# Side-chain replacements in a nanobody designed against a plasmid stabilization system protein

The target is the plasmid stabilization system protein of Clostridium thermobutyricum, possibly one domain of it.

Target sequence: MSIDVKFSDHAIERVKKRLGLNKKALERHIVKVVSDGVRFDELKGKLKQYATSLYYRKNIYPKIIVYNRFIYLFDDENVLITICYVPSELIKSADQQQKYKIKKVV

Starting nanobody, numbered sequentially along the chain: DVQLVESGGGVVQPGGSLRLSCVASGYAISNLFIGWYRQAPGKEREKVAHIAFNGGTGYADSAKGRFTISRDESKNTVYLQMNSLRPEDTAAYYCRASTGSNFPLYWGQGTLVTVSS

Structure prediction before any mutation:
């Protein structure tokens, strides 16, 4: 599955700082995020509430994916704008929802 | 699948008004991020306005103060009210939806607006 995802300069900097990935590695990584990540409409519970608060606060990130304890924020043109950590109190929930998503993938 | 059908375009004199409609099917519009875009002949397509899932709105500078985006959830429809129209507003107007979860963007086929005397 080939998804043409573009990256803002801010996203590249954040990914390098927080994940240690250069742009080429990010290009490979984002394919996994889009494929395997828990999408906004699949989120449940307090993790959904937290993701919703990010959306309402910014009003420019219509796509949100949670993958491997990070939250990926995309604009309405599928540009990755930034990433955020999953709050520590929600990590267990994020791990559980990630595990469920992988088992459910068609 | 999200399907979008625009309507409301036509010919209007400078200073006039038009209301464009974008009827969505396949999703409730409260679950869509919807934008209006336009493309004049020989020019690149440009964003005009958007309405987010929570009802929050945004406008391009060229539209601010003259255009209003709104939605009616009972009709699953997004509107673009265009006032004080100018010849430079002449373009094909397109509605575009994003679902917040799926990566494909969904476009309507467009409606033509002509502002001339």
């Amino acid at each position: 599955m080939s998804i043409d995802v573009k990256f803002s300069d801010h996203a590249i900097e954040r990914v390098k700082k927080r994940l240690g990935l250069n742009k080429k590695a990010l290009e490979r990584h984002i394919v996994k995020v889009v494929s395997d990540g828990v999408r906004f409409d699949e989120l449940k519970g307090k993790l959904k509430q937290y993701a919703t608060s990010l959306y309402y606060r910014k009003n420019i990130y219509p796509k949100i994916i949670v993958y491997n304890r990070f939250i990926y924020l995309f604009d309405d043109e599928n540009v990755l704008i930034t990433i955020c950590y999953v709050p520590s109190e929600l990590i267990k929930s994020a791990d559980q929802q990630q595990k469920y998503k992988i088992k459910k993938v068609v | 699948d999200v399907q979008l059908v625009e309507s409301g375009g036509g010919v209007v004199q400078p200073g006039g008004s038009l209301r464009l409609s974008c009827v969505a099917s396949g999703y409730a519009i409260s679950n869509l991020f919807i934008g209006w875009y336009r493309q004049a002949p020989g020019k690149e397509r440009e964003k005009v306005a958007h309405i987010a899932f929570n009802g929050g709105t945004g406008y391009a500078d060229s539209a601010k103060g003259r255009f209003t985006i709104s939605r009616d959830e009972s009709k699953n429809t997004v509107y673009l009210q265009m006032n004080s129209l100018r010849p430079e507003d002449t373009a094909a107007y397109y509605c575009r939806a994003s679902t917040g979860s799926n990566f494909p963007l969904y476009w309507g086929q467009g409606t033509l607006v002509t502002v001339s005397s």

All structures and binding outcomes described here come from computation, and none has been measured.

## CDR2 and the middle of CDR3

The first trial combines A52N and G56P in the binder's CDR2 with G100N in CDR3. The starting design cannot be placed reliably on the target, so the old residues have no assignable contacts. The combination is predicted to be beneficial and becomes the parent sequence, the basis for further replacements. N52 hydrogen-bonds to target N59, which P56 grazes, while N100 rests against target F40 and Y55 and bonds to Y55 through its backbone. Removing two flexible glycines may help settle the loops, but the contributions cannot be separated.

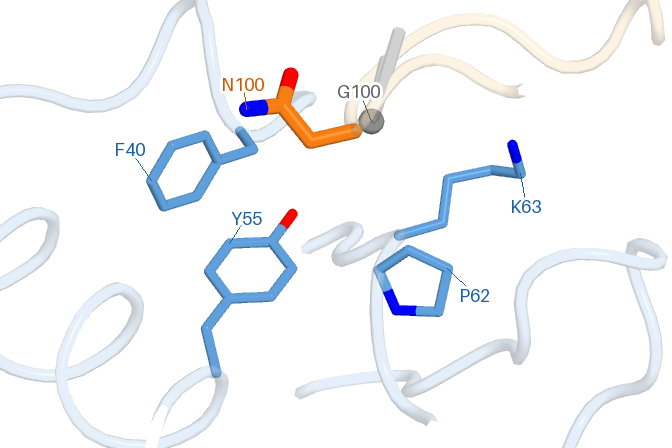
Binder G100N beside target F40, Y55, P62 and K63, with the old side chain gray, the new one orange and target residues blue. Here and below, any dashes link polar atoms that lie close in one sampled model; some don't hold up in repeat predictions, and the text doesn't count them.

Trial 2 makes T57Y and S98G. Binder T57 only brushes target N59, whereas S98 hydrogen-bonds to target K63 and the backbone of D76, against which it also lies. Computed binding goes down sharply, and the parent sequence is kept. No dependable binding mode remains. Loss of the serine hydroxyl is a plausible cause, although the bulky tyrosine may contribute.

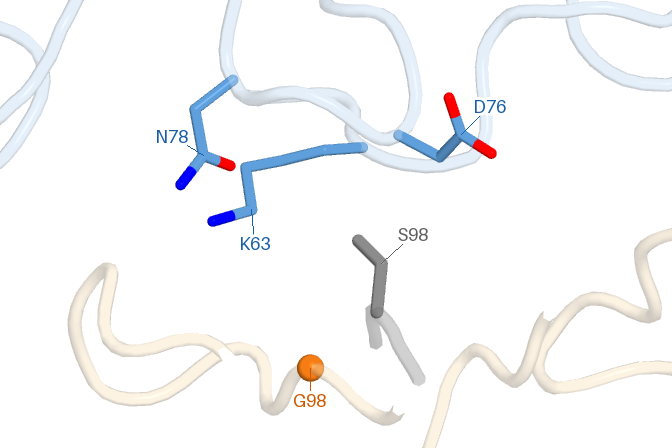
Binder S98G with target K63, D76 and N78.

Trial 3 introduces F53D, S98T and N102S. Binder F53 lies against target Y55, S98 bridges target K63 and D76, and N102 bonds to target K63 through its backbone. The variant is superior by the score and becomes the parent sequence. D53 now hydrogen-bonds to Y55, T98 keeps the K63 bond while pressing against both K63 and D76, and S102 preserves the backbone bond. Elsewhere, binder F33 gains contact with target Y55 and binder Y37 with target E77, while binder R96 loses a salt bridge to E77 and N100 leaves Y55. A polar partner for the tyrosine and a snugger fit at position 98 could both help.

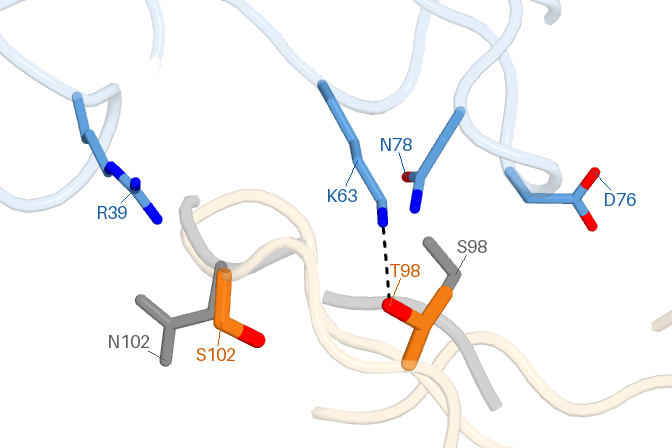
Binder S98T and N102S among target R39, K63, D76 and N78.

Trial 4 alters CDR2 with N52D, D53M and P56A. Binder N52 hydrogen-bonds to both the side chain and backbone of target N59, D53 bonds to target Y55, and P56 rests on N59. The result is expected to be a weaker binder and is set aside. D52 and M53 merely skim Y55, A56 makes no lasting contact, and binder F33 also loses Y55. Aspartate lacks the hydrogen-bond donor of asparagine and methionine is a poor acceptor, which may explain the missing bonds.

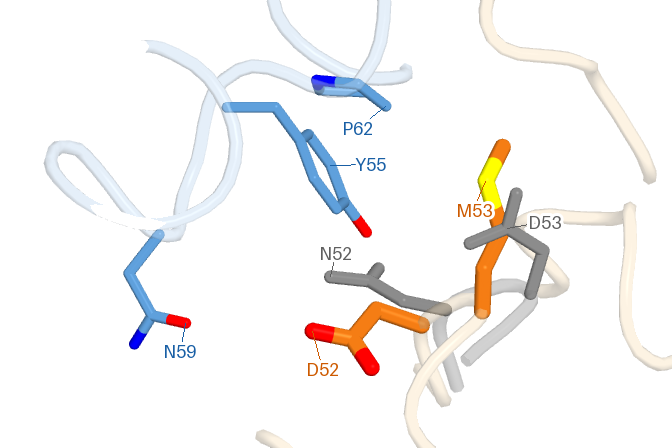
Binder N52D and D53M near target Y55, N59 and P62.

## Packing contacts of CDR3 and CDR1, and their polar neighbors

Trial 5 applies S101N, F103L and L105F. Binder S101 forms hydrogen bonds with target R39 and D41. F103 nestles among target I3, V5, V34, K63, I65, F74 and N78, with a backbone bond to N78, while L105 lies lightly against target K63, D76 and N78. The set is predicted to be strongly deleterious and is discarded. The model no longer finds a reliable placement. Leucine may fill the largely hydrophobic site less well than phenylalanine, though either accompanying replacement could be involved.

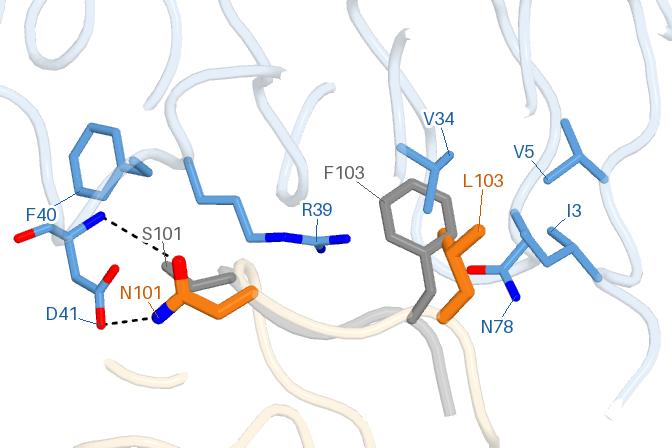
Binder F103L and S101N with target I3, V5, V34, R39, F40, D41 and N78.

Trial 6 makes the single CDR1 replacement F33L, at a ring that contacts target Y55 and P62. Computed binding goes up, and L33 enters the parent sequence. The leucine sits against target P62, K63 and D76, although binder T98 loses its contact with D76 and binder S101 a hydrogen bond to target D41. The gain belongs to this replacement alone, and suggests that a smaller aliphatic side chain fits beside P62 better than an aromatic ring.

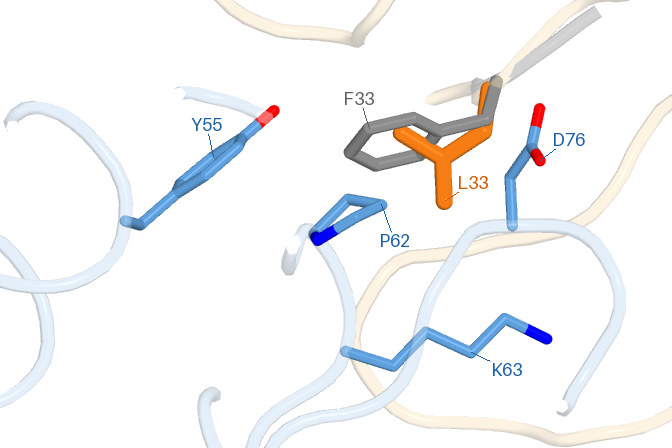
Binder F33L beside target Y55, P62, K63 and D76.

Trial 7 pairs R96L with S102A. Binder R96 lies along target D76, forming a salt bridge with it and a hydrogen bond to its backbone, while S102 bonds to target K63 through its own backbone. The variant is far inferior by the score and is not retained. Its position on the target becomes uncertain. Alanine could in principle keep a backbone bond, whereas leucine cannot pair with a carboxylate, so the lost arginine is the likelier cause.

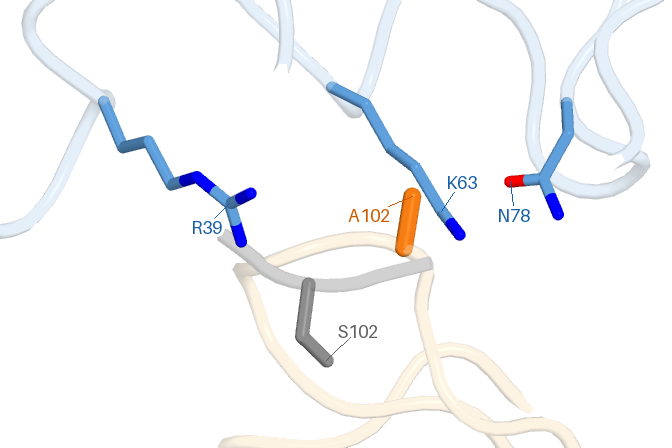
Binder S102A, overlaid on the earlier design's pose, with target R39, K63 and N78.

Trial 8 comprises N52A, D53F and P56N. Binder N52 bonds to the backbone of target N59, D53 bonds to target Y55, and P56 leans on N59. Computed binding falls steeply, leaving the parent sequence unchanged. F53 and N56 still rest on Y55 and N59 respectively, but A52 hardly reaches N59, and binder N54 loses its own bond to Y55. Binder S101 regains a bond to target D41. Packing alone appears to be a poor substitute for the CDR2 hydrogen bonds.

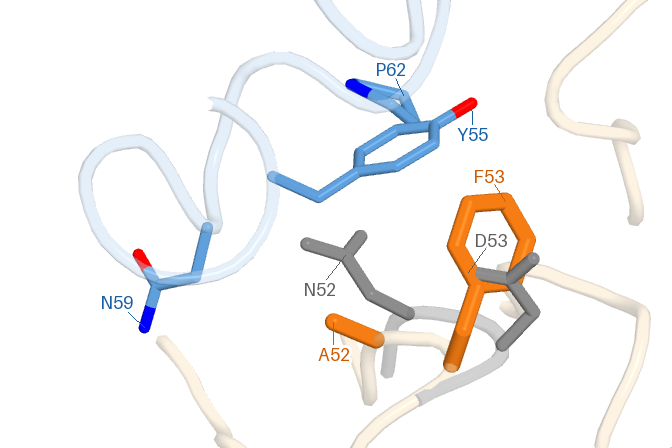
Binder N52A and D53F near target Y55, N59 and P62.

In trial 9 the replacements are F103S and L105R. Binder F103 occupies the site lined by target I3, V5, V34, I65 and F74, and L105 grazes target K63, D76 and N78. The variant is expected to be a much weaker binder and is dropped. No credible complex is obtained. Serine would leave the hydrophobic site mostly empty, although position 105 changes here too, as it does in trial 5.

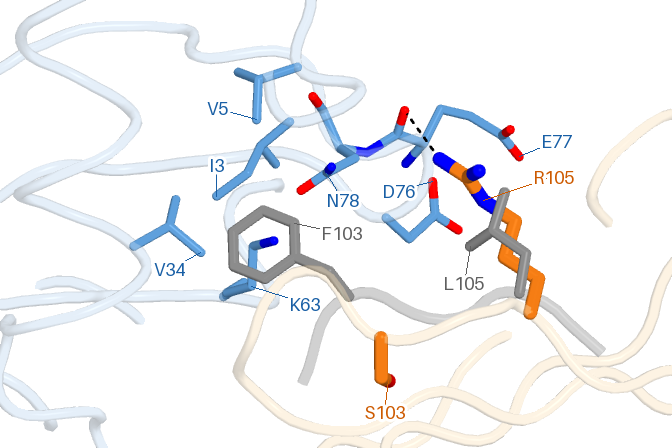
Binder F103S and L105R with target I3, V5, V34, K63, D76, E77 and N78.

## CDR1 and the contacts around target P62 and K63

Trial 10 tests A28T, at a CDR1 residue with no persistent target contact. It is predicted to be neutral, and the parent sequence keeps alanine. Threonine also stays clear of the target, which probably explains the indifference.

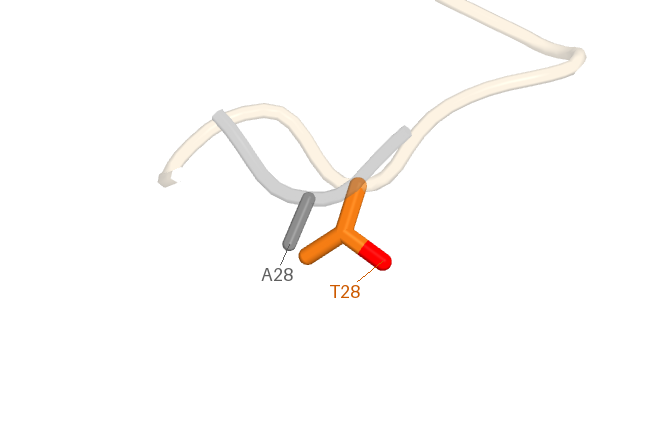
Binder A28T, with no target residue near enough to be drawn.

Trial 11 tests N100S, where the binder's asparagine rests on target F40. Computed binding is essentially unchanged, and N100 stays. Serine makes only glancing contact with target F40, P62, K63 and I64, so close packing on F40 seems dispensable in this setting.

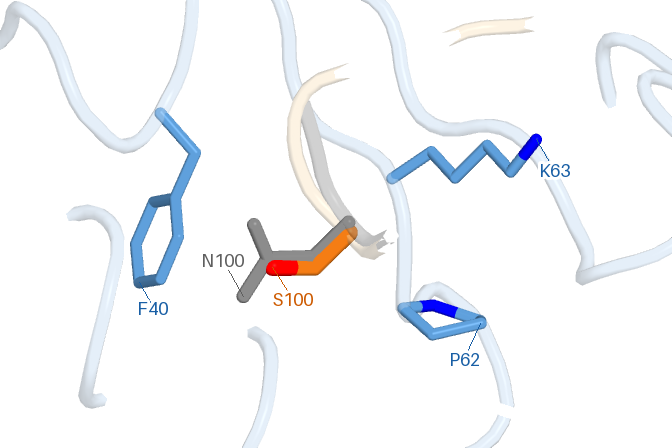
Binder N100S beside target F40, P62 and K63.

Trial 12 makes T98N, at a binder residue that both hydrogen-bonds to and lies against target K63. The replacement is predicted to be strongly deleterious and is rejected. N98 bonds to the backbone of target D76 instead, and binder S101 recovers a bond to target D41. Serine and threonine both engage K63, whereas glycine and asparagine occur only in much poorer variants, suggesting that a short hydroxyl side chain suits this position.

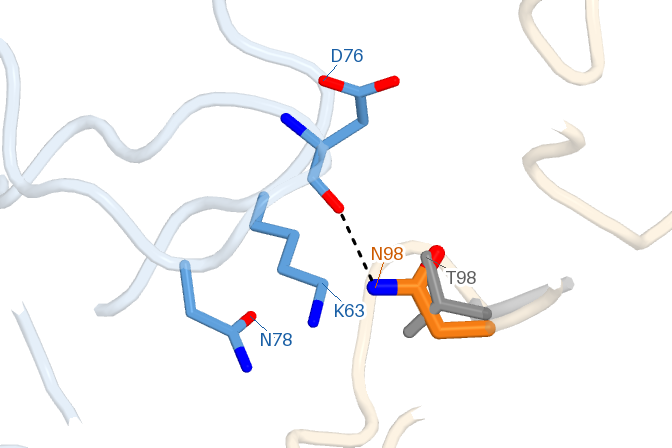
Binder T98N with target K63, D76 and N78.

Trial 13 combines L33W with H50N. Binder L33 contacts target P62, K63 and D76, and H50 in CDR2 just reaches D76. The variant is inferior by the score, so the parent sequence stands. W33 keeps the leucine's partners and adds target Y55 and Y61, binder P56 also meets Y61, and N50 remains marginal. However, binder N54 loses its bond to Y55 and its packing on target Y55 and Y56. The large indole may gain its contacts by displacing CDR2.

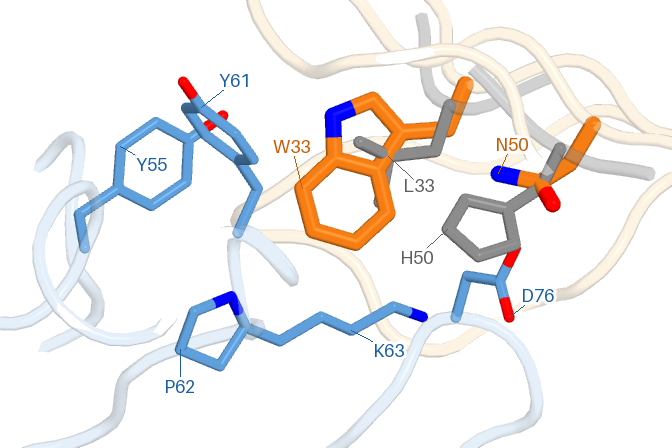
Binder L33W and H50N among target Y55, Y61, P62, K63 and D76.

Trial 14 restores three starting residues through L33F, N52A and P56G. Binder L33 lies against target P62, K63 and D76, while N52 and P56 hold target N59. Computed binding goes down markedly, and none of the three is kept. F33 contacts target Y55, P62 and D76, and binder T98 regains D76, but A52 only brushes Y55 and G56 has no stable partner. Binder N54 again loses Y55. Aromatic crowding at position 33 and the release of N59 probably act together.

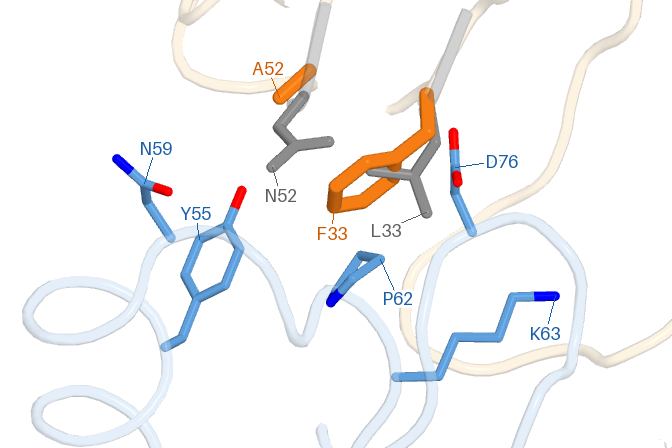
Binder L33F and N52A with target Y55, N59, P62, K63 and D76.

## The CDR3 tip and its surroundings

Trial 15 introduces T98N, S102N and F103Y. Binder T98 and the backbone of S102 both bond to target K63, and F103 fills the hydrophobic site. This variant is expected to be a far weaker binder and is not carried forward. It cannot be positioned with confidence. T98N, strongly deleterious alone, may be explanation enough, so the cost of a tyrosine hydroxyl in the nonpolar site remains unresolved.

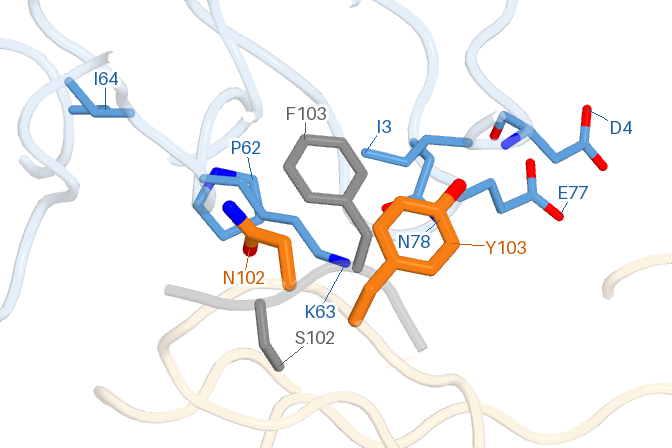
Binder F103Y and S102N, overlaid on the earlier design's pose, with target I3, D4, P62, K63, I64, E77 and N78.

Trial 16 pairs S101N with P104V. Binder S101 bonds through its backbone to target R39, and both rests on target D41 and bonds to its backbone, while P104 has no regular partner. The pair is predicted to be beneficial and joins the parent sequence. N101 keeps the D41 contacts but not R39, and V104 stays off the target. Binder N100 gains a bond to the backbone of target P62, while binder L33 loses target K63 and D76. The contacts do not clearly explain the gain, though removing proline may let the loop adjust. S101N now looks less likely to account for the outcome of trial 5.

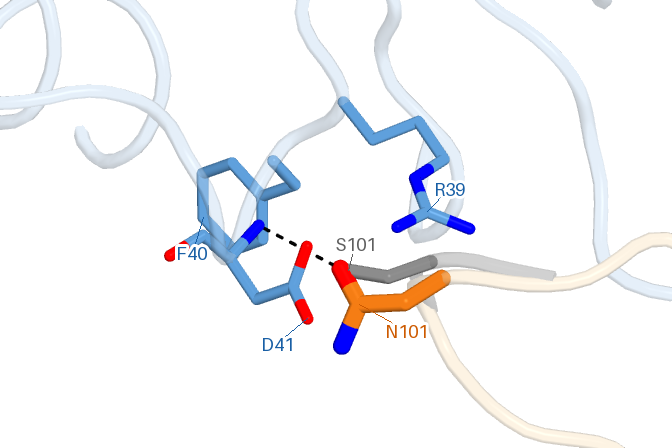
Binder S101N beside target R39, F40 and D41.

Trial 17 makes N52A and N101T. Binder N52 lies against target Y55 and bonds to the backbone of N59, while N101 rests on target D41 and bonds to its backbone. The variant is much inferior by the score, and the parent sequence is retained. A52 only skims Y55 and N59, T101 touches D41 without the hydrogen bond, and binder N100 loses target F40. Both lost bonds may matter, and every trial that removes N52 fares worse, although none removes it alone.

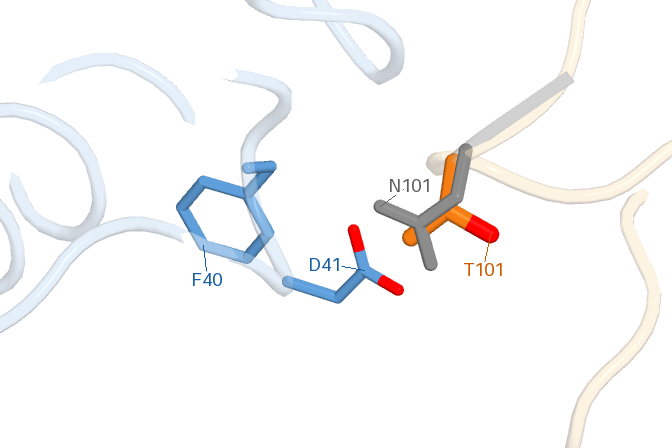
Binder N101T with target F40 and D41.

## The interface as a whole

The best design is that of trial 16, which carries F33L, A52N, F53D, G56P, S98T, G100N, S101N, N102S and P104V. It is predicted to bind far better than the start, with a confidently modelled interface.

Final sequence: DVQLVESGGGVVQPGGSLRLSCVASGYAISNLLIGWYRQAPGKEREKVAHINDNGPTGYADSAKGRFTISRDESKNTVYLQMNSLRPEDTAAYYCRATTNNSFVLYWGQGTLVTVSS

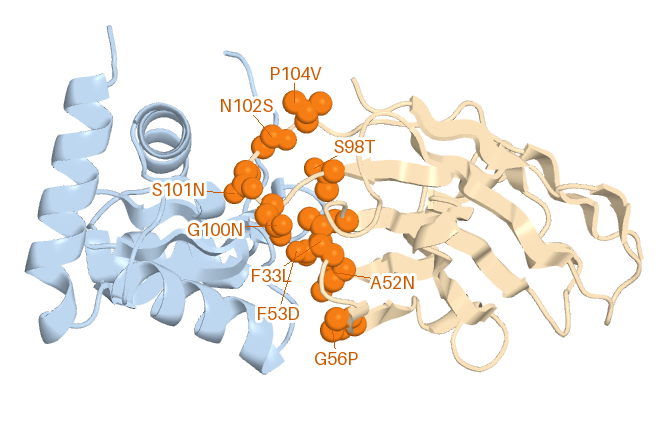
The final complex, with the target pale blue, the binder pale orange and side chains that differ from the start as orange spheres.

The predictions favor a hydrophobic anchor supported by specific polar contacts. Binder F103 supplies the anchor among target I3, V5, V34, I65 and F74. Target K63 is best met by a short hydroxyl side chain at binder position 98, as in T98, together with the backbone of S102. The acidic target pair D76 and E77 suits binder R96 and the framework residues K47 and Y37, with the two basic side chains forming salt bridges to D76.

Around target Y55, Y56 and N59, the predictions favor the hydrogen-bonding binder residues N52, D53 and N54, flanked by P56. They also favor a medium-sized aliphatic residue at binder position 33, against target P62, and a side chain at 101 that can bond to the backbone of target D41. Binder positions 28 and 100 tolerate the small polar replacements tried.

The clearest things to avoid are asparagine at binder position 98 and aromatic bulk at 33. Replacing F103, removing the charge of R96 and stripping hydrogen bonds from CDR2 are also disfavored, although that evidence comes only from combined replacements.